User: What is the target, and where does the binder sit?

Advisor: It is an F-box domain-containing protein from Kyrpidia, possibly just one domain. The site is mostly helical, with nonpolar and aromatic side chains bordered by charged ones.

User: The target sequence is: MEPLPQHPHVEHVVFTRVLDHLTASEYALAVLCSVSRQMKVFAVTKDLPGFEEFHREMYERSYHRITAKGSVRRILAGDHHATVVAIAVHSMHKSAEHDRLAEEAIHRMAAAEVKEDARRWITSVRAWHERTTTELQVAMTRTRESVGEAFWTSALQLDD

The starting three-helix minibinder is: MDYEDVKKMVEENKNLSEEKKEKIIKDLKKFHQKALEAAKKGDIKKVFKSLSDIHKVLEELVD

In silico complex, binder last:
């Protein structure tokens, strides 16, 4: 028999919204990554350093988003541990750092028309990040209200 | 893998009609294909335009 601390009501709807935002933004990035090899032949000229740096940062971003998505999936599966929530928050912050670095790489691109379209793209990416972060903050607030202080005290004292 | 995750998300969305779900999936495939064809031609501008169109379609899933 499990010594189950009473499972607080988790707002599945709110964490599902977080997962949906992560899934959507990750798909658009996956499309970019899937076509990048074909673009390399034609983007080798005057913008290669900026383009390669931009693509590298978007790639590094995706690793942190995969981690955040996995953490949210664990929460939805019943793993409400504060460490799992902290991983999701940390991973989102790390992905935002790479978004900023990608934007800086765009500023170093030489071709004006490529720079403009890449800037519009990264602006959209950052807007999706802010929406996802907002949803995660709402989910965290409702989880804290539902689970109470004992949950957070125990989880924050974990020695990982 | 990422396409399957988005497809599942669309199929499980309770706020969309079946007609809307089908249109979203069709549009995602279309814009992905446009991005690929643009990439093969080296038309980087059109690649980013297609990616932006994908973002617009995906906004319906998270609203």
């Amino acid at each position: 028999m499990e010594p189950l601390p009473q499972h607080p009501h988790v707002e599945h709807v709110v964490f599902t919204r977080v997962l949906d935002h992560l899934t959507a933004s990750e798909y658009a990035l996956a499309v970019l990554c899937s076509v990048s090899r074909q673009m390399k032949v034609f983007a080798v000229t005057k913008d290669l350093p900026g383009f390669e740096e931009f693509h590298r940062e978007m790639y590094e971003r995706s690793y942190h988003r995969i981690t955040a998505k996995g953490s949210v999936r664990r929460i939805l599966a019943g793993d409400h541990h504060a460490t799992v929530v902290a991983i999701a928050v940390h991973s989102m912050h790390k992905s935002a750092e790479h978004d900023r670095l990608a934007e800086e790489a765009i500023h170093r691109m030489a071709a004006a028309e490529v720079k403009e379209d890449a800037r519009r793209w990264i602006t959209s990416v950052r807007a999706w990040h802010e929406r996802t972060t907002t949803e995660l903050q709402v989910a965290m607030t409702r989880t804290r209200e539902s689970v109470g202080e004992a949950f957070w005290t125990s989880a924050l004292q974990l020695d990982d | 893998m990422d396409y399957e995750d988005v497809k599942k998300m669309v199929e499980e969305n309770k706020n969309l009609s079946e007609e809307k779900k089908e249109k979203i999936i069709k549009d995602l495939k279309k814009f992905h294909q446009k991005a690929l064809e643009a990439a093969k031609k080296g038309d980087i501008k059109k690649v980013f335009k297609s990616l932006s169109d994908i973002h617009k379609v995906l906004e319906e899933l998270v609203d």

How is binding judged?

Advisor: All structures and outcomes here are computed, not measured. Each mutant carries replacements in the binder and is compared with the parent sequence, the best design so far.

User: Take F48V and L58E. Phe48 lies against target Phe54, Asp117, Ala118 and Trp121, and Leu58 against target Ala24 and Trp128. Does this favour or disfavour binding?

Advisor: It disfavours predicted binding. Val48 touches only target Phe51 and Asp117, while Glu58 leaves Trp128 and hydrogen-bonds to the target backbone. Binder Asp5 also loses its salt bridges. Lost aromatic packing may contribute.

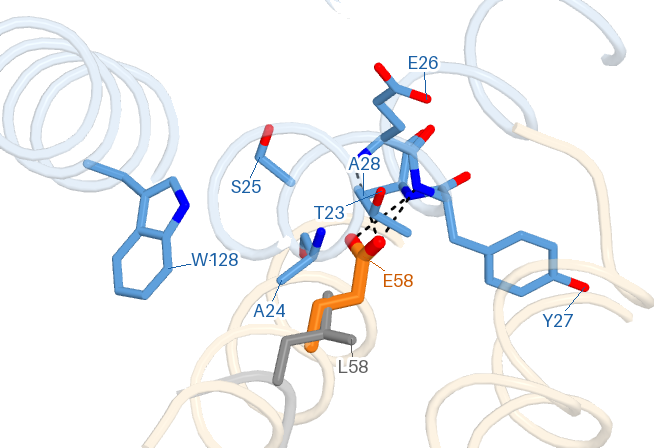
L58E near target Ala24, Tyr27 and Trp128, with the old side chain gray, the new one orange and target residues blue. Only one of the repeated predictions is pictured each time, with dashes for its possible hydrogen bonds; the text counts only contacts that most of the models share.

User: What do A39G, H55F and L58S do to the interaction? Ala39 touches target Val35, and His55 hydrogen-bonds to target Ser124 amid Trp121, Val125 and Trp128.

Advisor: Nothing notable; the predicted interaction holds, and the parent stays. Gly39 only grazes the target, Phe55 loses the hydrogen bond but reaches target Ala28, and Ser58 keeps leucine's partners. Neither that bond nor a large residue 58 seems essential.

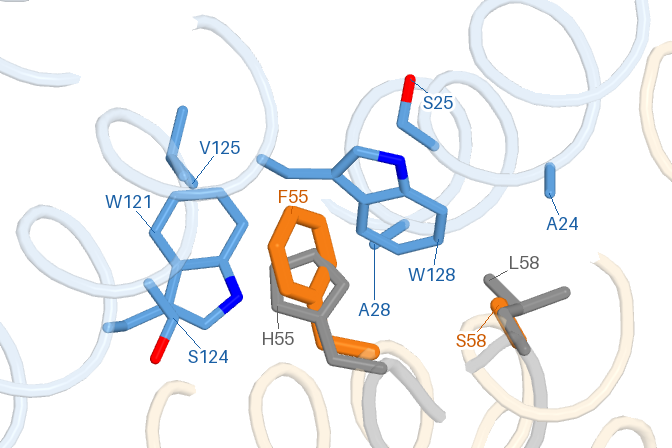
H55F and L58S near target Ala24, Ser124 and Trp128.

User: Is F48H with L58F, at those two nonpolar contacts, neutral?

Advisor: No, it is predicted to be very detrimental, with no reliable placement of the binder. Histidine may be too polar for the target's aromatic patch, or phenylalanine too bulky at 58.

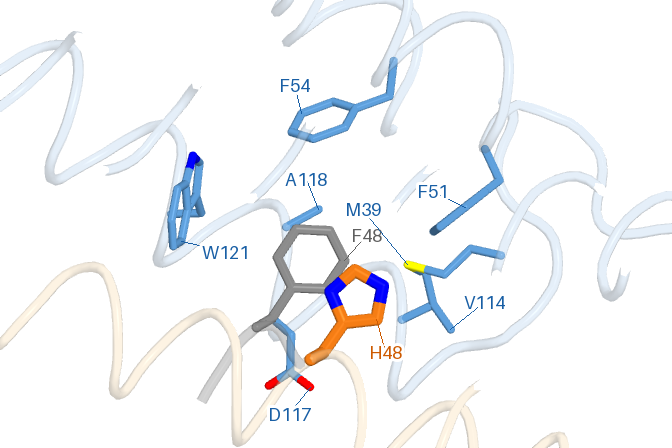
F48H near target Phe54, Ala118 and Trp121.

User: Do A39N, V47I and F48A favour binding? Val47 touches target Met39, near the contacts of Ala39 and Phe48.

Advisor: They strongly disfavour it in the prediction, and the complex becomes uncertain. Removing Phe48's ring probably leaves a gap, though the other replacements may contribute.

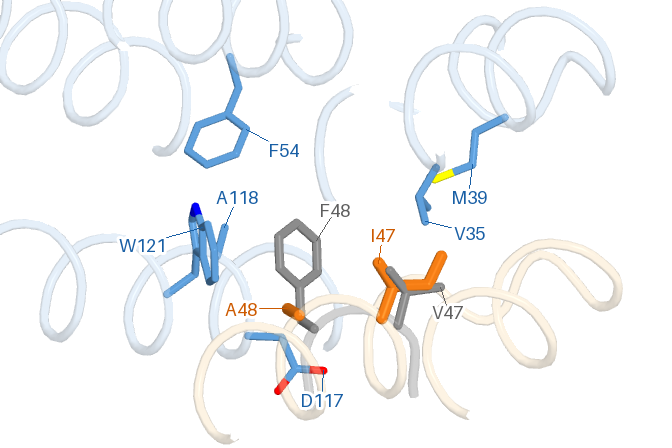
F48A and V47I near target Met39, Phe54 and Trp121.

User: What do A39R, F48N and L51E do? Alongside Ala39 and Phe48, Leu51 nestles against target Val31, Leu32 and Trp121.

Advisor: They greatly loosen the predicted interaction, leaving no dependable binding mode. Burying polar or charged groups against nonpolar surface likely costs hydration with little in return.

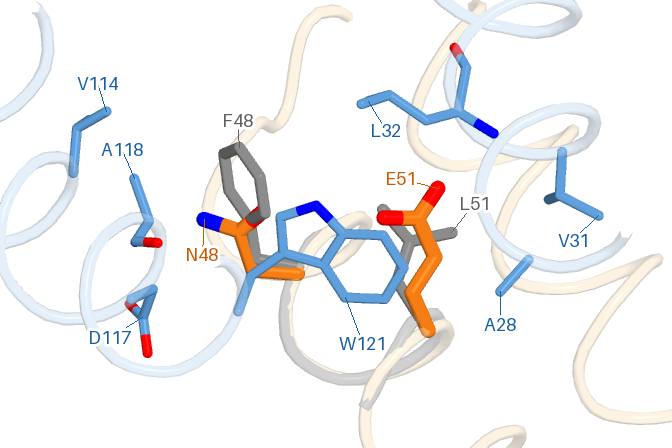
L51E and F48N, laid onto the parent's pose, near target Val31, Leu32 and Trp121.

User: Is D5Q with F48V neutral? Asp5 forms salt bridges with target Lys69 and Arg73, and Phe48 meets the aromatic patch.

Advisor: No, the prediction is far worse, with no trustworthy arrangement. Glutamine lacks the charge for those bridges and valine covers less surface, so both may matter.

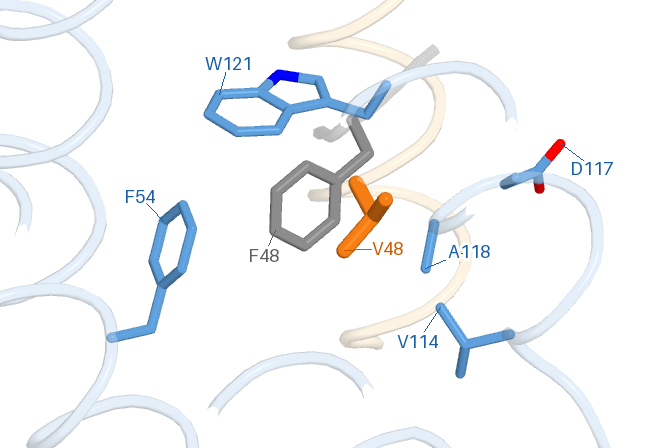
F48V near target Phe54, Ala118 and Trp121.

User: Do L28A and L51F favour binding? Leu28 rests on target Tyr27, and Leu51 on target Val31, Leu32 and Trp121.

Advisor: They sharply disfavour predicted binding, and the binder's position is unresolved. Alanine may leave Tyr27 poorly covered, or phenylalanine may crowd its neighbours; this mutant cannot separate the two.

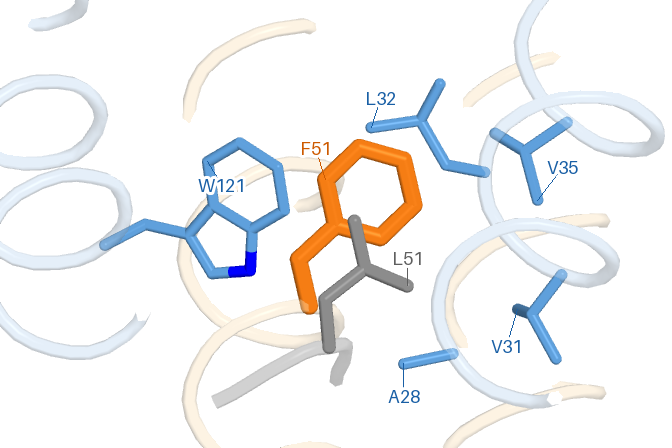
L51F near target Val31, Leu32 and Trp121.

User: What do H32F and A35F do? His32 touches target Val31 and hydrogen-bonds to Ser34, while Ala35 skims target Val31 and Val35.

Advisor: They loosen the modelled interaction severely, and no convincing complex emerges. Two large rings may not fit so close to the target helix.

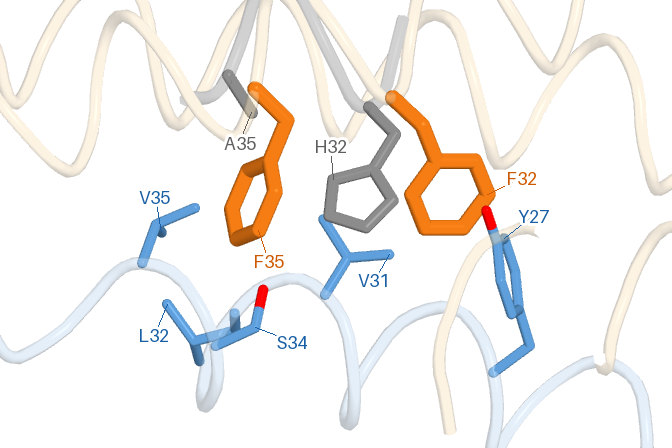
A35F and H32F, laid onto the parent's pose, near target Val31, Ser34 and Val35.

User: Is I44L with K49R neutral? Ile44 touches target Met39 and Val114, and Lys49 has no lasting partner.

Advisor: No, it is predicted to be beneficial, and this becomes the parent sequence. Leu44 additionally reaches target Asp47 and Phe51, while Arg49 brushes target Asp117. Leucine's shape may fill this corner better, though arginine could help too.

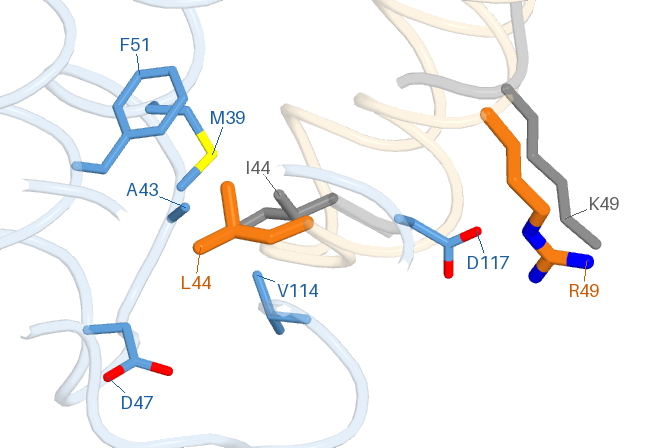
I44L and K49R near target Met39, Phe51 and Asp117.

User: Do L28N, K40V and G42D favour binding? Leu28 meets target Tyr27, Lys40 lies along target Gln38 and Phe42, and loop residue Gly42 grazes target Met39, Ala43 and Thr45.

Advisor: They strongly disfavour predicted binding, although Asp42 gains a salt bridge with target Lys46. Asn28 still meets Tyr27, but Val40 loses target Phe42. A polar residue 28, a shorter residue 40 or a stiffer loop could be responsible.

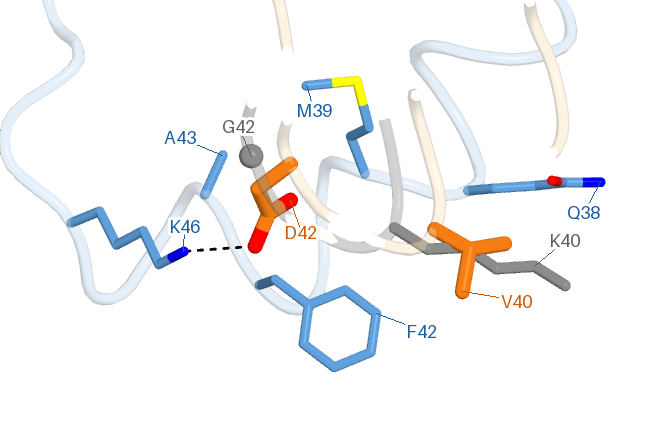
G42D and K40V near target Gln38, Phe42 and Lys46.

User: What do K45S and S52D do? In this parent, Lys45 touches target Glu113, and Ser52 just reaches target Trp121.

Advisor: They tighten the predicted interaction, and both carry forward. Ser45 hydrogen-bonds to target Asp117, and Asp52 contacts target Arg120. The new bond and the pairing of opposite charges are both plausible reasons.

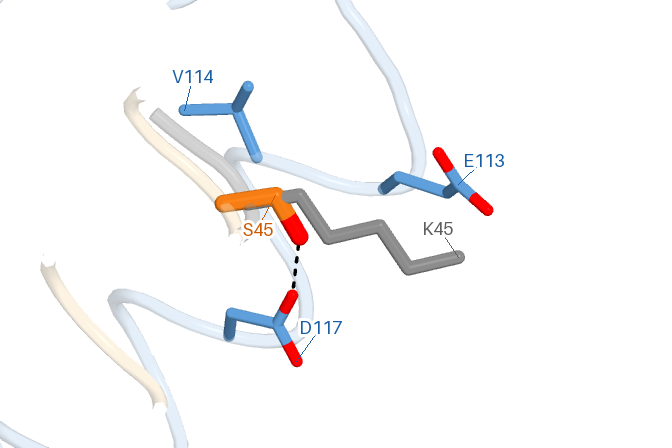
K45S near target Glu113, Val114 and Asp117.

User: Is M9A with L51F neutral? Met9 touches target Asp20, Thr23 and Ala24, and Leu51 retains its nonpolar partners.

Advisor: Yes, neutral in the prediction, so the parent stays. Ala9 loses contact, while Phe51 keeps leucine's partners and adds target Val35. A ring can apparently fit here, which casts suspicion on L28A earlier, although the parent differed.

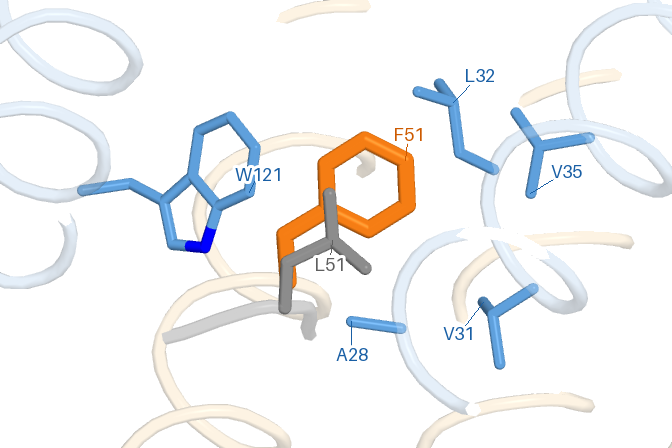
L51F near target Val31, Val35 and Trp121.

User: Do K29V and L36I favour or disfavour binding? Lys29 has no stable target contact, and Leu36 touches target Val35.

Advisor: Neither, by prediction, and they are not kept. Val29 stays clear of the target, and Ile36 adds target Ser34 and Gln38, so more contacts need not mean a better design.

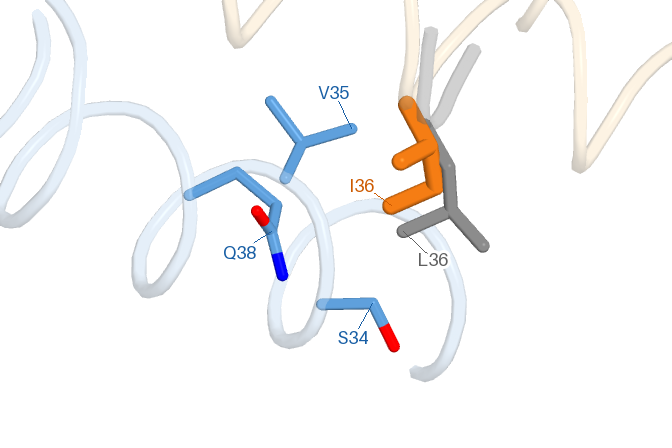
L36I near target Ser34, Val35 and Gln38.

User: What do V6I and V62I do? Val6 touches target Thr23 and Tyr27, and Val62 touches target Asp20, His21 and Trp128.

Advisor: The predicted interaction holds, and the parent is unchanged. Ile6 trades Thr23 for target Ala24, and Ile62 keeps the same partners. Both spots seem to tolerate slightly more bulk.

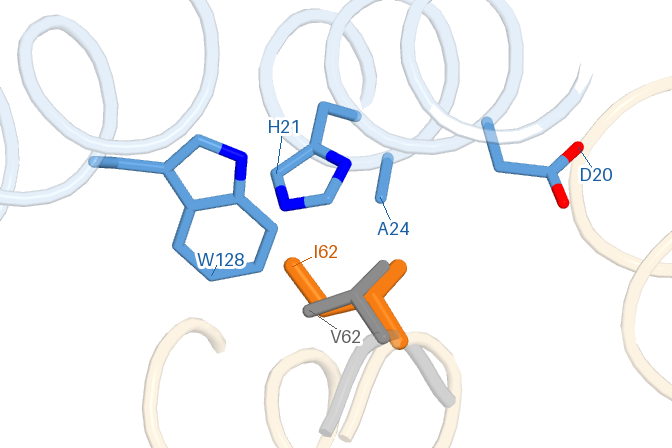
V62I near target Asp20, His21 and Trp128.

User: Are D5E, M9L and H32R neutral? Asp5 bridges to target Lys69 and Arg73, Met9 covers target Asp20, Thr23 and Ala24, and His32 touches target Val31 and now hydrogen-bonds to Tyr27.

Advisor: No, they are predicted to be beneficial, giving a new parent sequence. Glu5 keeps both bridges and adds target Thr23, Leu9 retains Asp20 and Ala24, and Arg32 keeps Val31 without the hydrogen bond. Glutamate's reach may help, but the contacts don't clearly explain the gain.

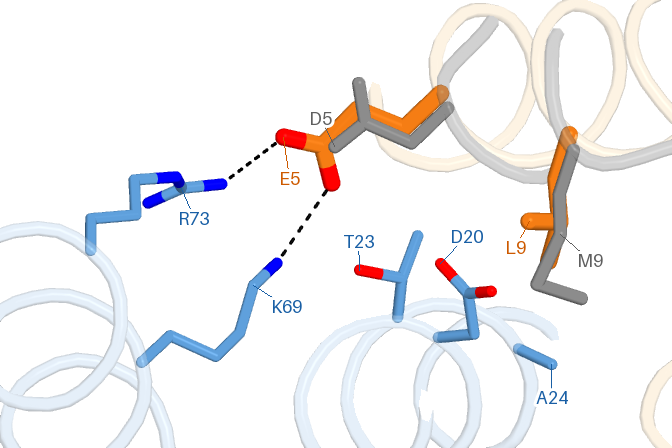
D5E and M9L near target Thr23, Ala24, Lys69 and Arg73.

User: Do D2A and L58A favour binding? Asp2 touches target Ala30 and sits near target Glu26, while Leu58 meets target Ala24, Tyr27 and Trp128.

Advisor: They favour predicted binding and are kept. Ala2 rests against Glu26, presumably relieving repulsion between negative charges. Ala58 keeps only Trp128, while binder Leu61 takes up Ala24. Either replacement could account for the gain.

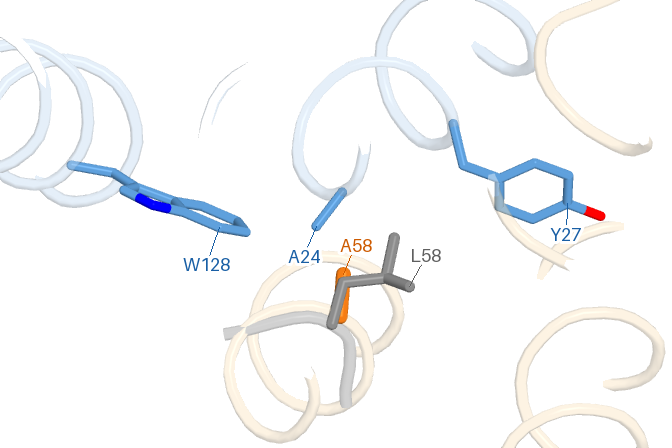
L58A near target Ala24, Tyr27 and Trp128.

User: Which design is best overall?

Advisor: That last mutant, predicted to bind far better than the start, with a confidently modelled interface. It carries D2A, D5E, M9L, H32R, I44L, K45S, K49R, S52D and L58A.

Its sequence is: MAYEEVKKLVEENKNLSEEKKEKIIKDLKKFRQKALEAAKKGDLSKVFRSLDDIHKVAEELVD

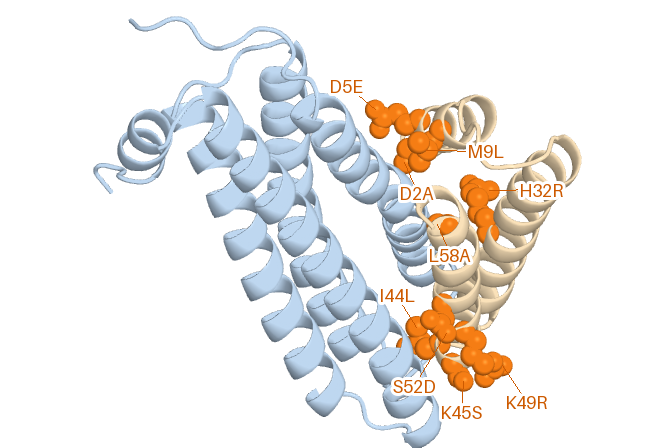
The final complex, with the target pale blue, the binder pale orange and side chains that differ from the start as orange spheres.

User: What does this target want from a binder?

Advisor: The predictions favour a nonpolar core: binder Phe48 against target Phe51, Phe54 and Trp121, leucine or phenylalanine at 51 against target Val31 and Leu32, Leu44 by target Met39, and Leu28 on target Tyr27. Binder position 58 can be small, with His55 and Val62 also covering target Trp128.

Around that core, they favour an acidic binder residue 5 for target Lys69 and Arg73, Ser45 and Arg49 for target Asp117, and an uncharged residue 2 beside target Glu26. They argue against smaller or polar residues at 28 and 48, charge at 51, and paired rings at 32 and 35. Since replacements always come in groups, each of these preferences is an inference.